Mutations in a minibinder directed at a Chromatiaceae PilZ domain

The binder covers a surface of strands, loops and a short helical stretch on a PilZ domain-containing protein from Chromatiaceae. This surface mixes hydrophobic side chains with charged and polar groups. All structures and binding effects described here are computed, and none has been measured.

Target sequence: MIHDDDRRGFMRLSTETTASITHLGNQATVKVKLIDLSAGGCSFYADMPLAAGDKLDFVVHGATESIEPLTKRGHVLRLTDGEEGKLVAFAFDE

Starting binder sequence: SLEEALERLARRLKEEEGIDALFQLYIIIFQILKADPNMSAKEFVEEILRRLKRNPDIDPRVIRIIEEVLREVQ

A model of the two together, with the target as the first chain:
């Protein structure tokens, strides 16, 4: 039965989902810990100083190298205190 | 395999419906795995289909492509 092995591999990639942001003001890029993802936006922790209104490119990578990364441009809505630092709420501009 | 089917699905969605459709799939997969990271492969496929059919904003062509590819796994 190979279904559980396939599921486990895909789930490992999704729970270790590599997402990153690029700050459009200074072009700095960091990986983020993605907490939520929806059609209108996402939330994450990042080791980068951010403020409401900052414009970023948000990139999420697919499960395998054969699937290209997806980029969404947007802006920081707010930062709130969370368990791992500042939780960033980010809205996609499109 | 499920992984191979999801790779085929992603390529077909991008080619036939575009990057926005592929992003919708990534959102659904992320949300399912966040809610229950220990689903069986069958449960995972069933949950993908359930969420697609309940969301009125998803293009029916996207739903049909996903149904076709994922049915082969079951």
């Amino acid at each position: 039965m190979i279904h559980d092995d396939d599921r486990r591999g895909f789930m490992r990639l999704s729970t270790e989902t590599t997402a990153s942001i690029t700050h459009l003001g200074n072009q700095a890029t960091v990986k983020v810990k993605l907490i939520d993802l929806s059609a209108g936006g996402c939330s994450f922790y990042a080791d980068m100083p951010l403020a409401a209104g900052d414009k970023l490119d948000f990139v999420v990578h697919g499960a395998t190298e054969s699937i290209e990364p997806l980029t969404k441009r947007g802006h920081v809505l707010r930062l709130t205190d969370g368990e791992e630092g500042k939780l960033v709420a980010f809205a996609f501009d499109e | 395999s499920l992984e191979e089917a999801l790779e085929r699905l992603a390529r077909r969605l991008k080619e036939e419906e575009g990057i926005d459709a592929l992003f919708q799939l990534y959102i659904i997969i992320f949300q399912i795995l966040k809610a229950d990271p220990n689903m069986s492969a069958k449960e995972f496929v069933e949950e993908i289909l359930r969420r697609l059919k309940r969301n009125p904003d998803i293009d029916p062509r996207v739903i049909r492509i996903i149904e076709e590819v994922l049915r082969e796994v079951q």

The 74-residue binder lays its second helix across target residues Leu34 to Ala39 and Leu70, with further contacts from its first and third helices. Each candidate carries one or more mutations in the binder and is compared with the template, the best design up to that point.

In the K34G variant, predicted recognition of the target is poorer than in the template. Binder Lys34, in helix 2, hydrogen bonds to the backbone of target Ile35. Glycine has no side chain to offer and tends to destabilize helices. Either effect could matter, but the variant cannot be placed on the target reliably.

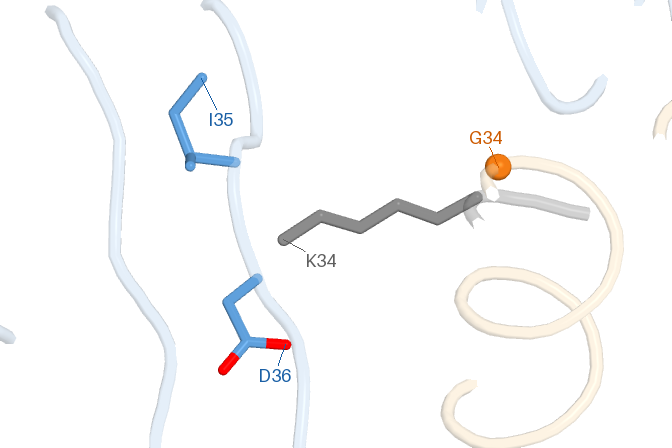
K34G near target Ile35 and Asp36, overlaid on the template pose, with the old side chain gray, the new residue orange and target residues blue. Throughout, dashed lines are the polar contacts of just the one model drawn; the text follows the consensus of the predictions, so the two can differ.

Against the target, the L22I, F30Y, L33V variant is predicted to perform far worse than the template. All three sites lie in helix 2, where Leu22 rests on target Leu70, Phe30 on the strand from Leu34 to Leu37, and Leu33 on Phe10 and Ser14. The candidate's binding mode is uncertain. The added hydroxyl may fit poorly, or the β-branched residues may weaken the helix, but these causes cannot be separated.

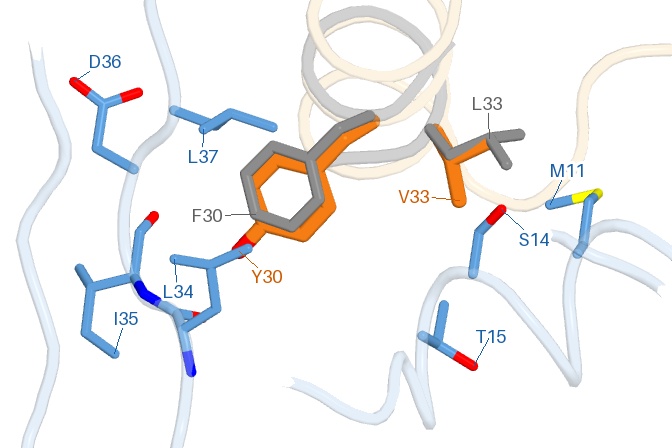
F30Y and L33V overlaid on the template pose, with target Ser14 and Leu34 to Leu37.

After L33F, the binder is expected to hold the target about as tightly as the template does. The new ring keeps the contact with target Ser14 and gives up the one with Phe10, so extra hydrophobic bulk seems to bring no benefit here.

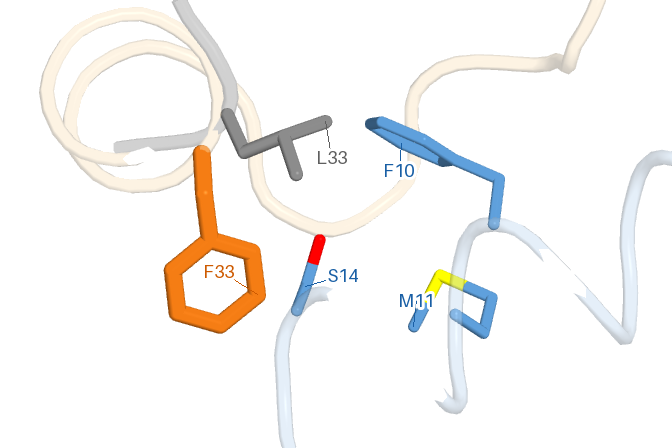
L33F beside target Phe10, Met11 and Ser14.

Provided I27S, K34R and M39Y are present together, the modelled hold on the target loosens. Binder Ile27, in helix 2, sits against target Leu37, Ser38 and Ala39, while Met39, in a loop, only grazes target Arg7 and Met11. Serine would remove most of the nonpolar surface at position 27, a plausible cause, although no dependable pose emerges and the other mutations may contribute.

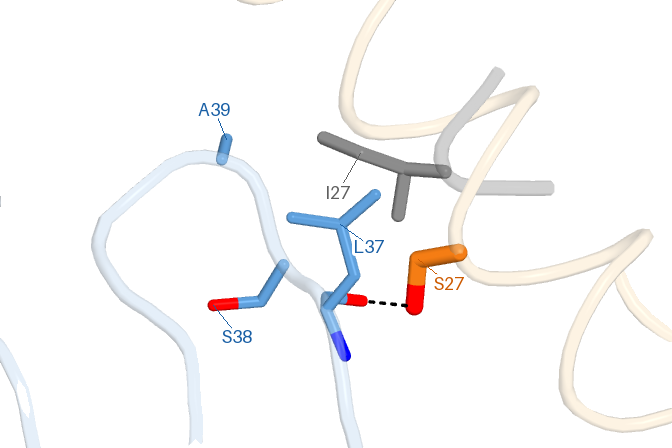
I27S beside target Leu37, Ser38 and Ala39.

With K34R alone installed, the candidate is predicted to be an equivalent binder. Arginine keeps the hydrogen bond to the target Ile35 backbone and adds a salt bridge to Asp36. That the bridge yields no clear gain may reflect the cost of desolvating charges. The result also points to I27S or M39Y as the likelier liability in the preceding candidate.

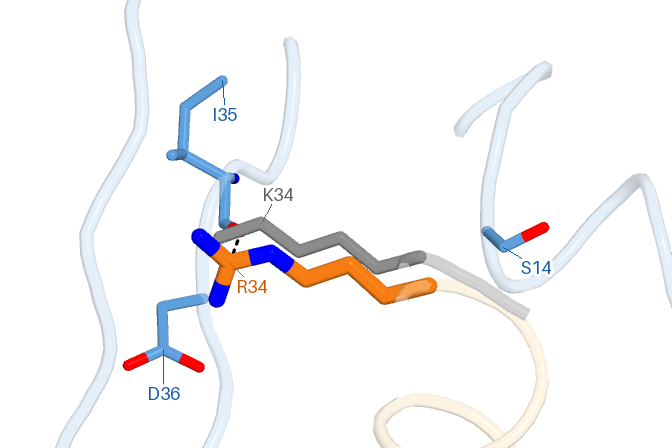
K34R with target Ser14, Ile35 and Asp36.

In the I27L variant, computed recognition falls below that of the template. Leucine matches isoleucine in size and nonpolar character but branches farther from the backbone. The fit against target Leu37 to Ala39 may therefore depend on shape, though the variant's placement is too doubtful to show this.

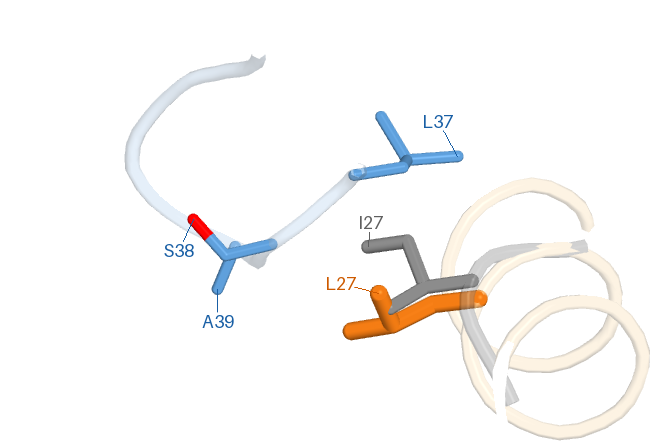
I27L beside target Leu37, Ser38 and Ala39.

The L2Q variant is predicted to perform on par with the template. At the start of helix 1, Leu2 scarcely reaches target Asp6, whereas glutamine lies against it. Binder Tyr26 also picks up target Val60. Neither contact makes an evident difference.

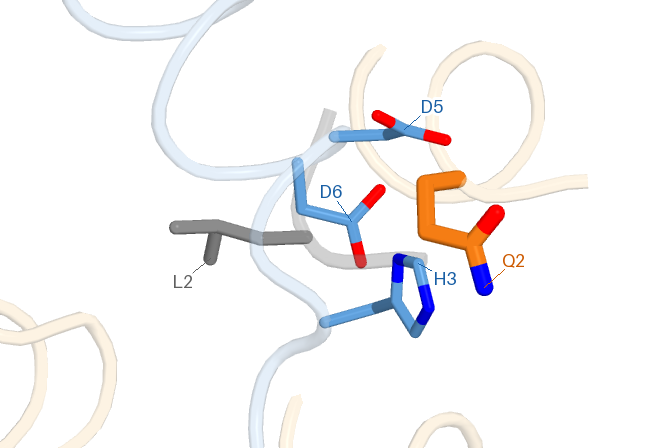
L2Q near target His3, Asp5 and Asp6, with the template overlaid on the new pose.

After I19S, D20A and M39E, the modelled binder holds the target far more loosely than the template does. Early in helix 2, Ile19 covers target Leu70, and Asp20 pairs with target Lys72 while lying near the like-charged Glu94. Losing both the packing and the ion pair may outweigh any relief from repulsion. No trustworthy pose is found, and the share of each mutation, including the loop change, is unknown.

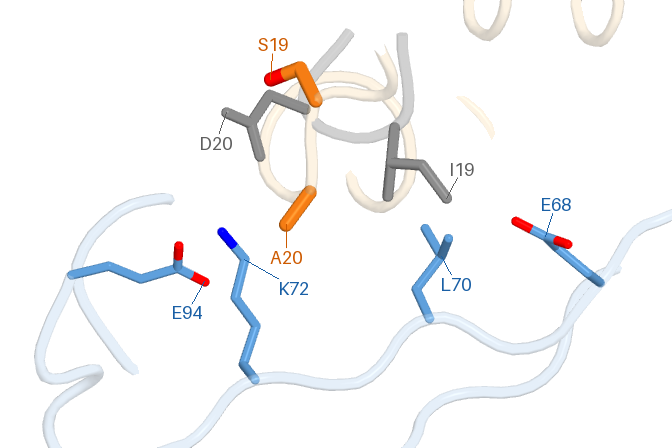
I19S and D20A overlaid on the template pose, with target Glu68, Leu70, Lys72 and Glu94.

With L2F, L33I and P37E present, the predicted hold stays about the same. Binder Phe2 lies against target Asp6 and Phe10 and makes a backbone hydrogen bond to Asp6. Ile33 retains leucine's contacts with target Phe10 and Ser14, and loop residue 37 remains at the fringe, now brushing Phe10 and Met11 instead of Arg7 and Met11. This edge of the interface appears permissive.

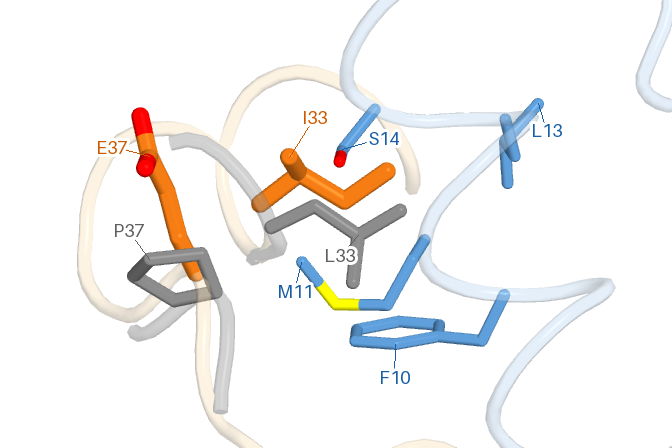
L33I and P37E near target Phe10, Met11, Leu13 and Ser14.

With A41L installed, the candidate is again computed to be an equivalent binder. Neither residue at this helix 3 position touches the target consistently. Elsewhere, binder Glu7 gains target Ile67 and binder Asp20 loses its salt bridge to Lys72, suggesting that this bridge is not essential.

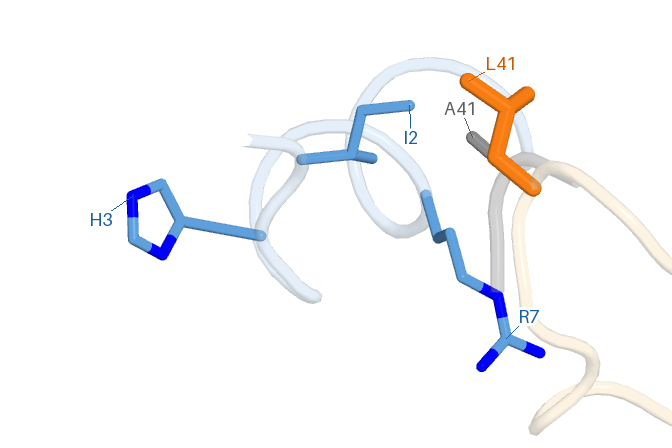
A41L with target Ile2, His3 and Arg7.

In the I29T variant, predicted recognition is poorer than in the template. Ile29, in helix 2, has no persistent target contact, and the variant has no well-defined pose, so contacts do not explain the loss. A smaller, polar residue may disturb the binder's own packing.

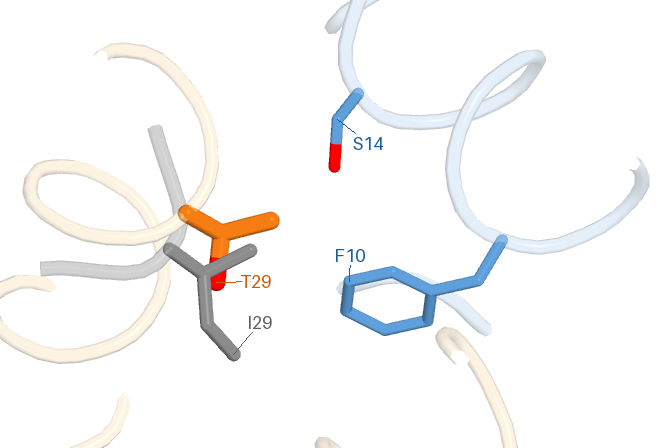
I29T overlaid on the template pose, with target Phe10 and Ser14.

Against the target, the F30I variant is expected to perform worse than the template. The Phe30 ring spans target Leu34, Ile35, Asp36 and Leu37. Isoleucine probably cannot cover the same stretch of strand, although its arrangement on the target is unresolved.

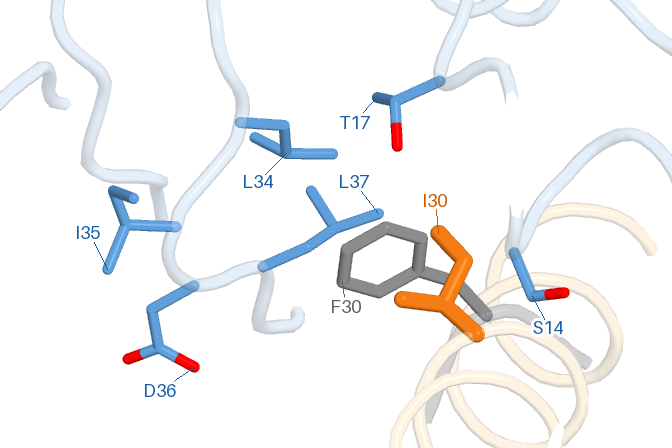
F30I with target Ser14, Thr17 and Leu34 to Leu37.

After I27V, the binder is predicted to hold the target more tightly, and this candidate becomes the template. Valine stays on target Leu37 and Ser38 but no longer reaches Ala39. Together with the leucine result, this suggests a cramped site suited to a compact, β-branched side chain.

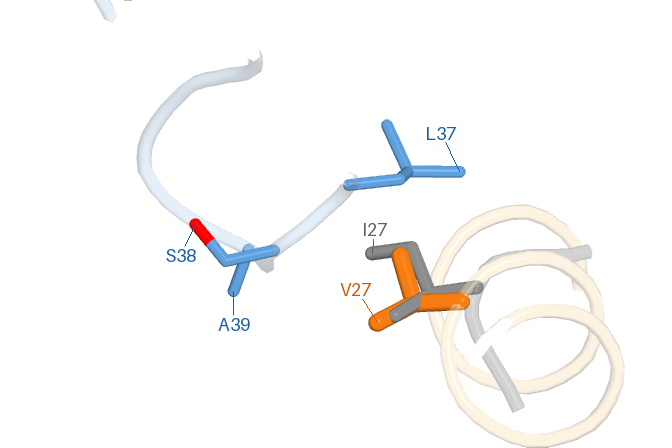
I27V beside target Leu37, Ser38 and Ala39.

Provided F23L is added, the computed hold tightens greatly, and the mutation joins I27V in the template. One helical turn from Val27, Phe23 lies on target Leu70, Lys72 and Phe92. Leucine keeps Leu70 and Phe92 and exchanges Lys72 for Ala39. Binder Tyr26 gains target Pro69, and binder Glu7 moves from Thr64 to Ser66. The smaller side chain may let the helix seat better in this hydrophobic patch.

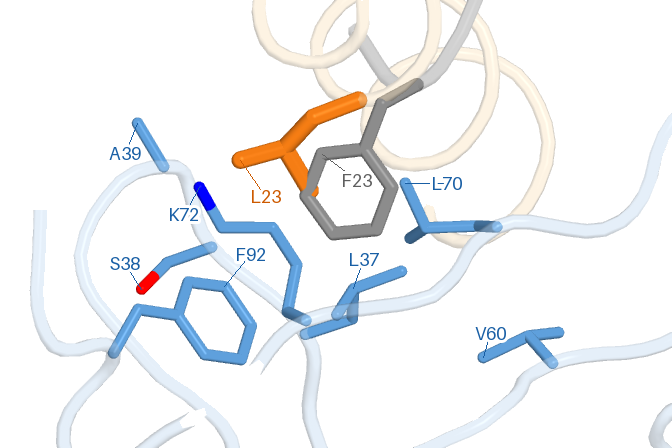
F23L among target Ala39, Leu70, Lys72, Phe92 and their neighbours.

With L22R, L23F and I58V installed, the candidate is predicted to be a far inferior binder. Position 22 goes from packing against target Glu68 to bonding with its backbone and touching Leu70. The restored Phe23 trades target Leu70 for Lys72, and loop position 58 stays clear of the target. Despite new contacts from binder Glu3 to Ile67 and Lys34 to Asp36, binder Lys14 loses its salt bridge to Glu68 and Ile19 leaves Leu70. Undoing F23L probably contributes, though it is not isolated here.

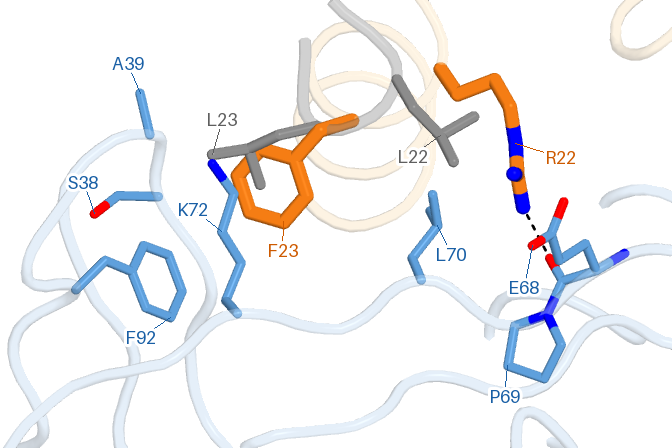
L22R and L23F near target Ala39, Glu68, Leu70, Lys72 and Phe92.

In the L6W variant, modelled recognition is far poorer than in the template. Both side chains at this helix 1 position meet target Phe10, but with tryptophan, binder Tyr26 loses target Pro69 and binder Leu33 loses Leu13. The bulky indole may push helix 2 out of its preferred position.

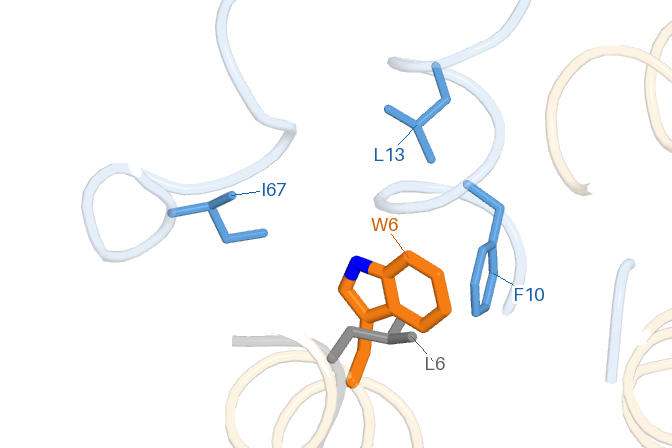
L6W near target Phe10, Leu13 and Ile67.

The Q31H, L33K, K34R variant is predicted to perform better than the template and replaces it. In the template, Gln31 only skims target Leu37, whereas histidine hydrogen bonds to its backbone. Position 33 abandons packing on target Met11 and Leu13 for a lysine hydrogen bond to the Ala63 backbone. Arg34 keeps the bond to target Ile35 and adds the Asp36 salt bridge.

The pose also shifts. Binder Leu6 reaches target Ile67, Tyr26 exchanges Val60 for His61 and Gly62, and Glu7 leaves Ser66. Polar anchoring of this end of helix 2 may explain the gain, but the credit belongs to the set, and K34R alone was neutral in the starting design.

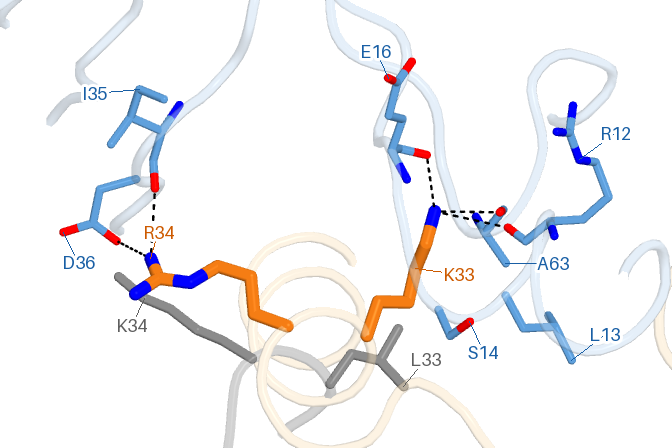
L33K and K34R with target Leu13, Ile35, Asp36, Ala63 and nearby residues.

After L22R alone, the binder is expected to hold the target far more loosely than the template does. Leu22 rests on target Leu70, whereas arginine pairs with target Asp36 in a different pose. As in the earlier candidate containing Arg22, a new polar contact accompanies a large loss, suggesting that a charge is ill suited to this hydrophobic site.

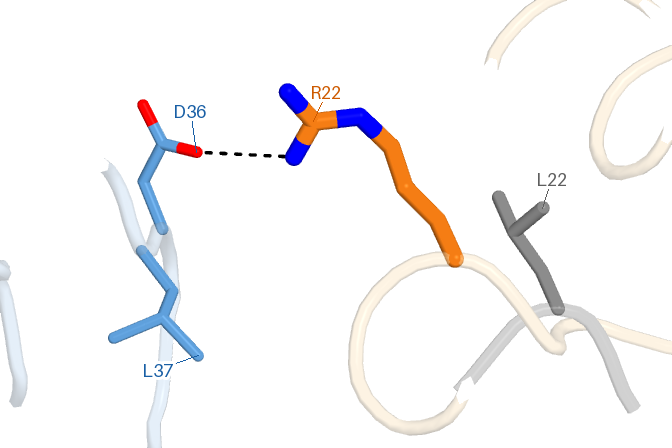
L22R with target Asp36 and Leu37, with the template overlaid on the new pose.

Provided E7L is present, the predicted hold loosens greatly. Glu7, in helix 1, has only marginal contact with target Ile67, which does not account for so large a loss, and the variant cannot be positioned with certainty. The glutamate may matter for the binder's own surface or helix stability.

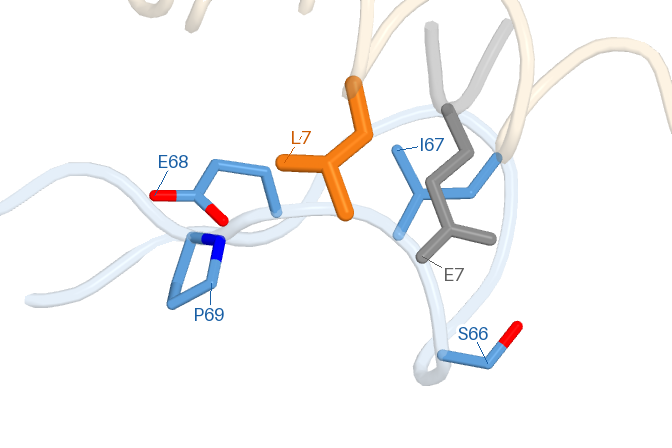
E7L overlaid on the template pose, with target Ser66 to Pro69.

The best design overall carries F23L, I27V, Q31H, L33K and K34R. It is predicted to bind far better than the starting design, and its interface is modelled with confidence.

Final binder sequence: SLEEALERLARRLKEEEGIDALLQLYVIIFHIKRADPNMSAKEFVEEILRRLKRNPDIDPRVIRIIEEVLREVQ

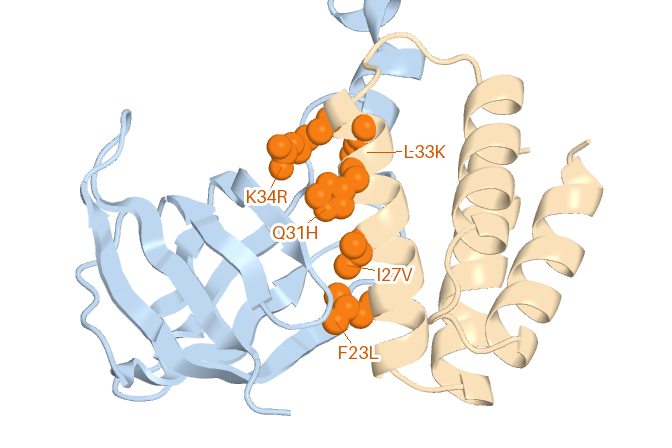
The final complex, with the target pale blue, the binder pale orange and side chains that differ from the start as orange spheres.

The predictions favor a binder whose second helix presents closely fitted nonpolar side chains. Ile19, Leu22 and Leu23 cover target Leu70, with Leu23 also reaching Ala39 and Phe92. Valine suits position 27, against target Leu37 and Ser38, while phenylalanine at position 30 spans the strand from Leu34 to Leu37. Binder Tyr26 lies across target His61, Gly62, Glu68 and Leu70, although it was never varied.

Around this core, the predictions favor His31, Lys33 and Arg34 as a group, bonding to the target backbone at Leu37, Ala63 and Ile35, respectively. Salt bridges join binder Arg11 and Lys14 to target Glu68, Asp20 to Lys72, and Arg34 to Asp36, though an added ion pair did not by itself improve predicted binding. Binder positions 2 and 41 appear tolerant. The changes to avoid are extra bulk at positions 6 and 23, arginine at 22, leucine at 27, isoleucine at 30 and glycine at 34, along with leucine at 7 and threonine at 29, two sites that seem to matter more than their contacts suggest.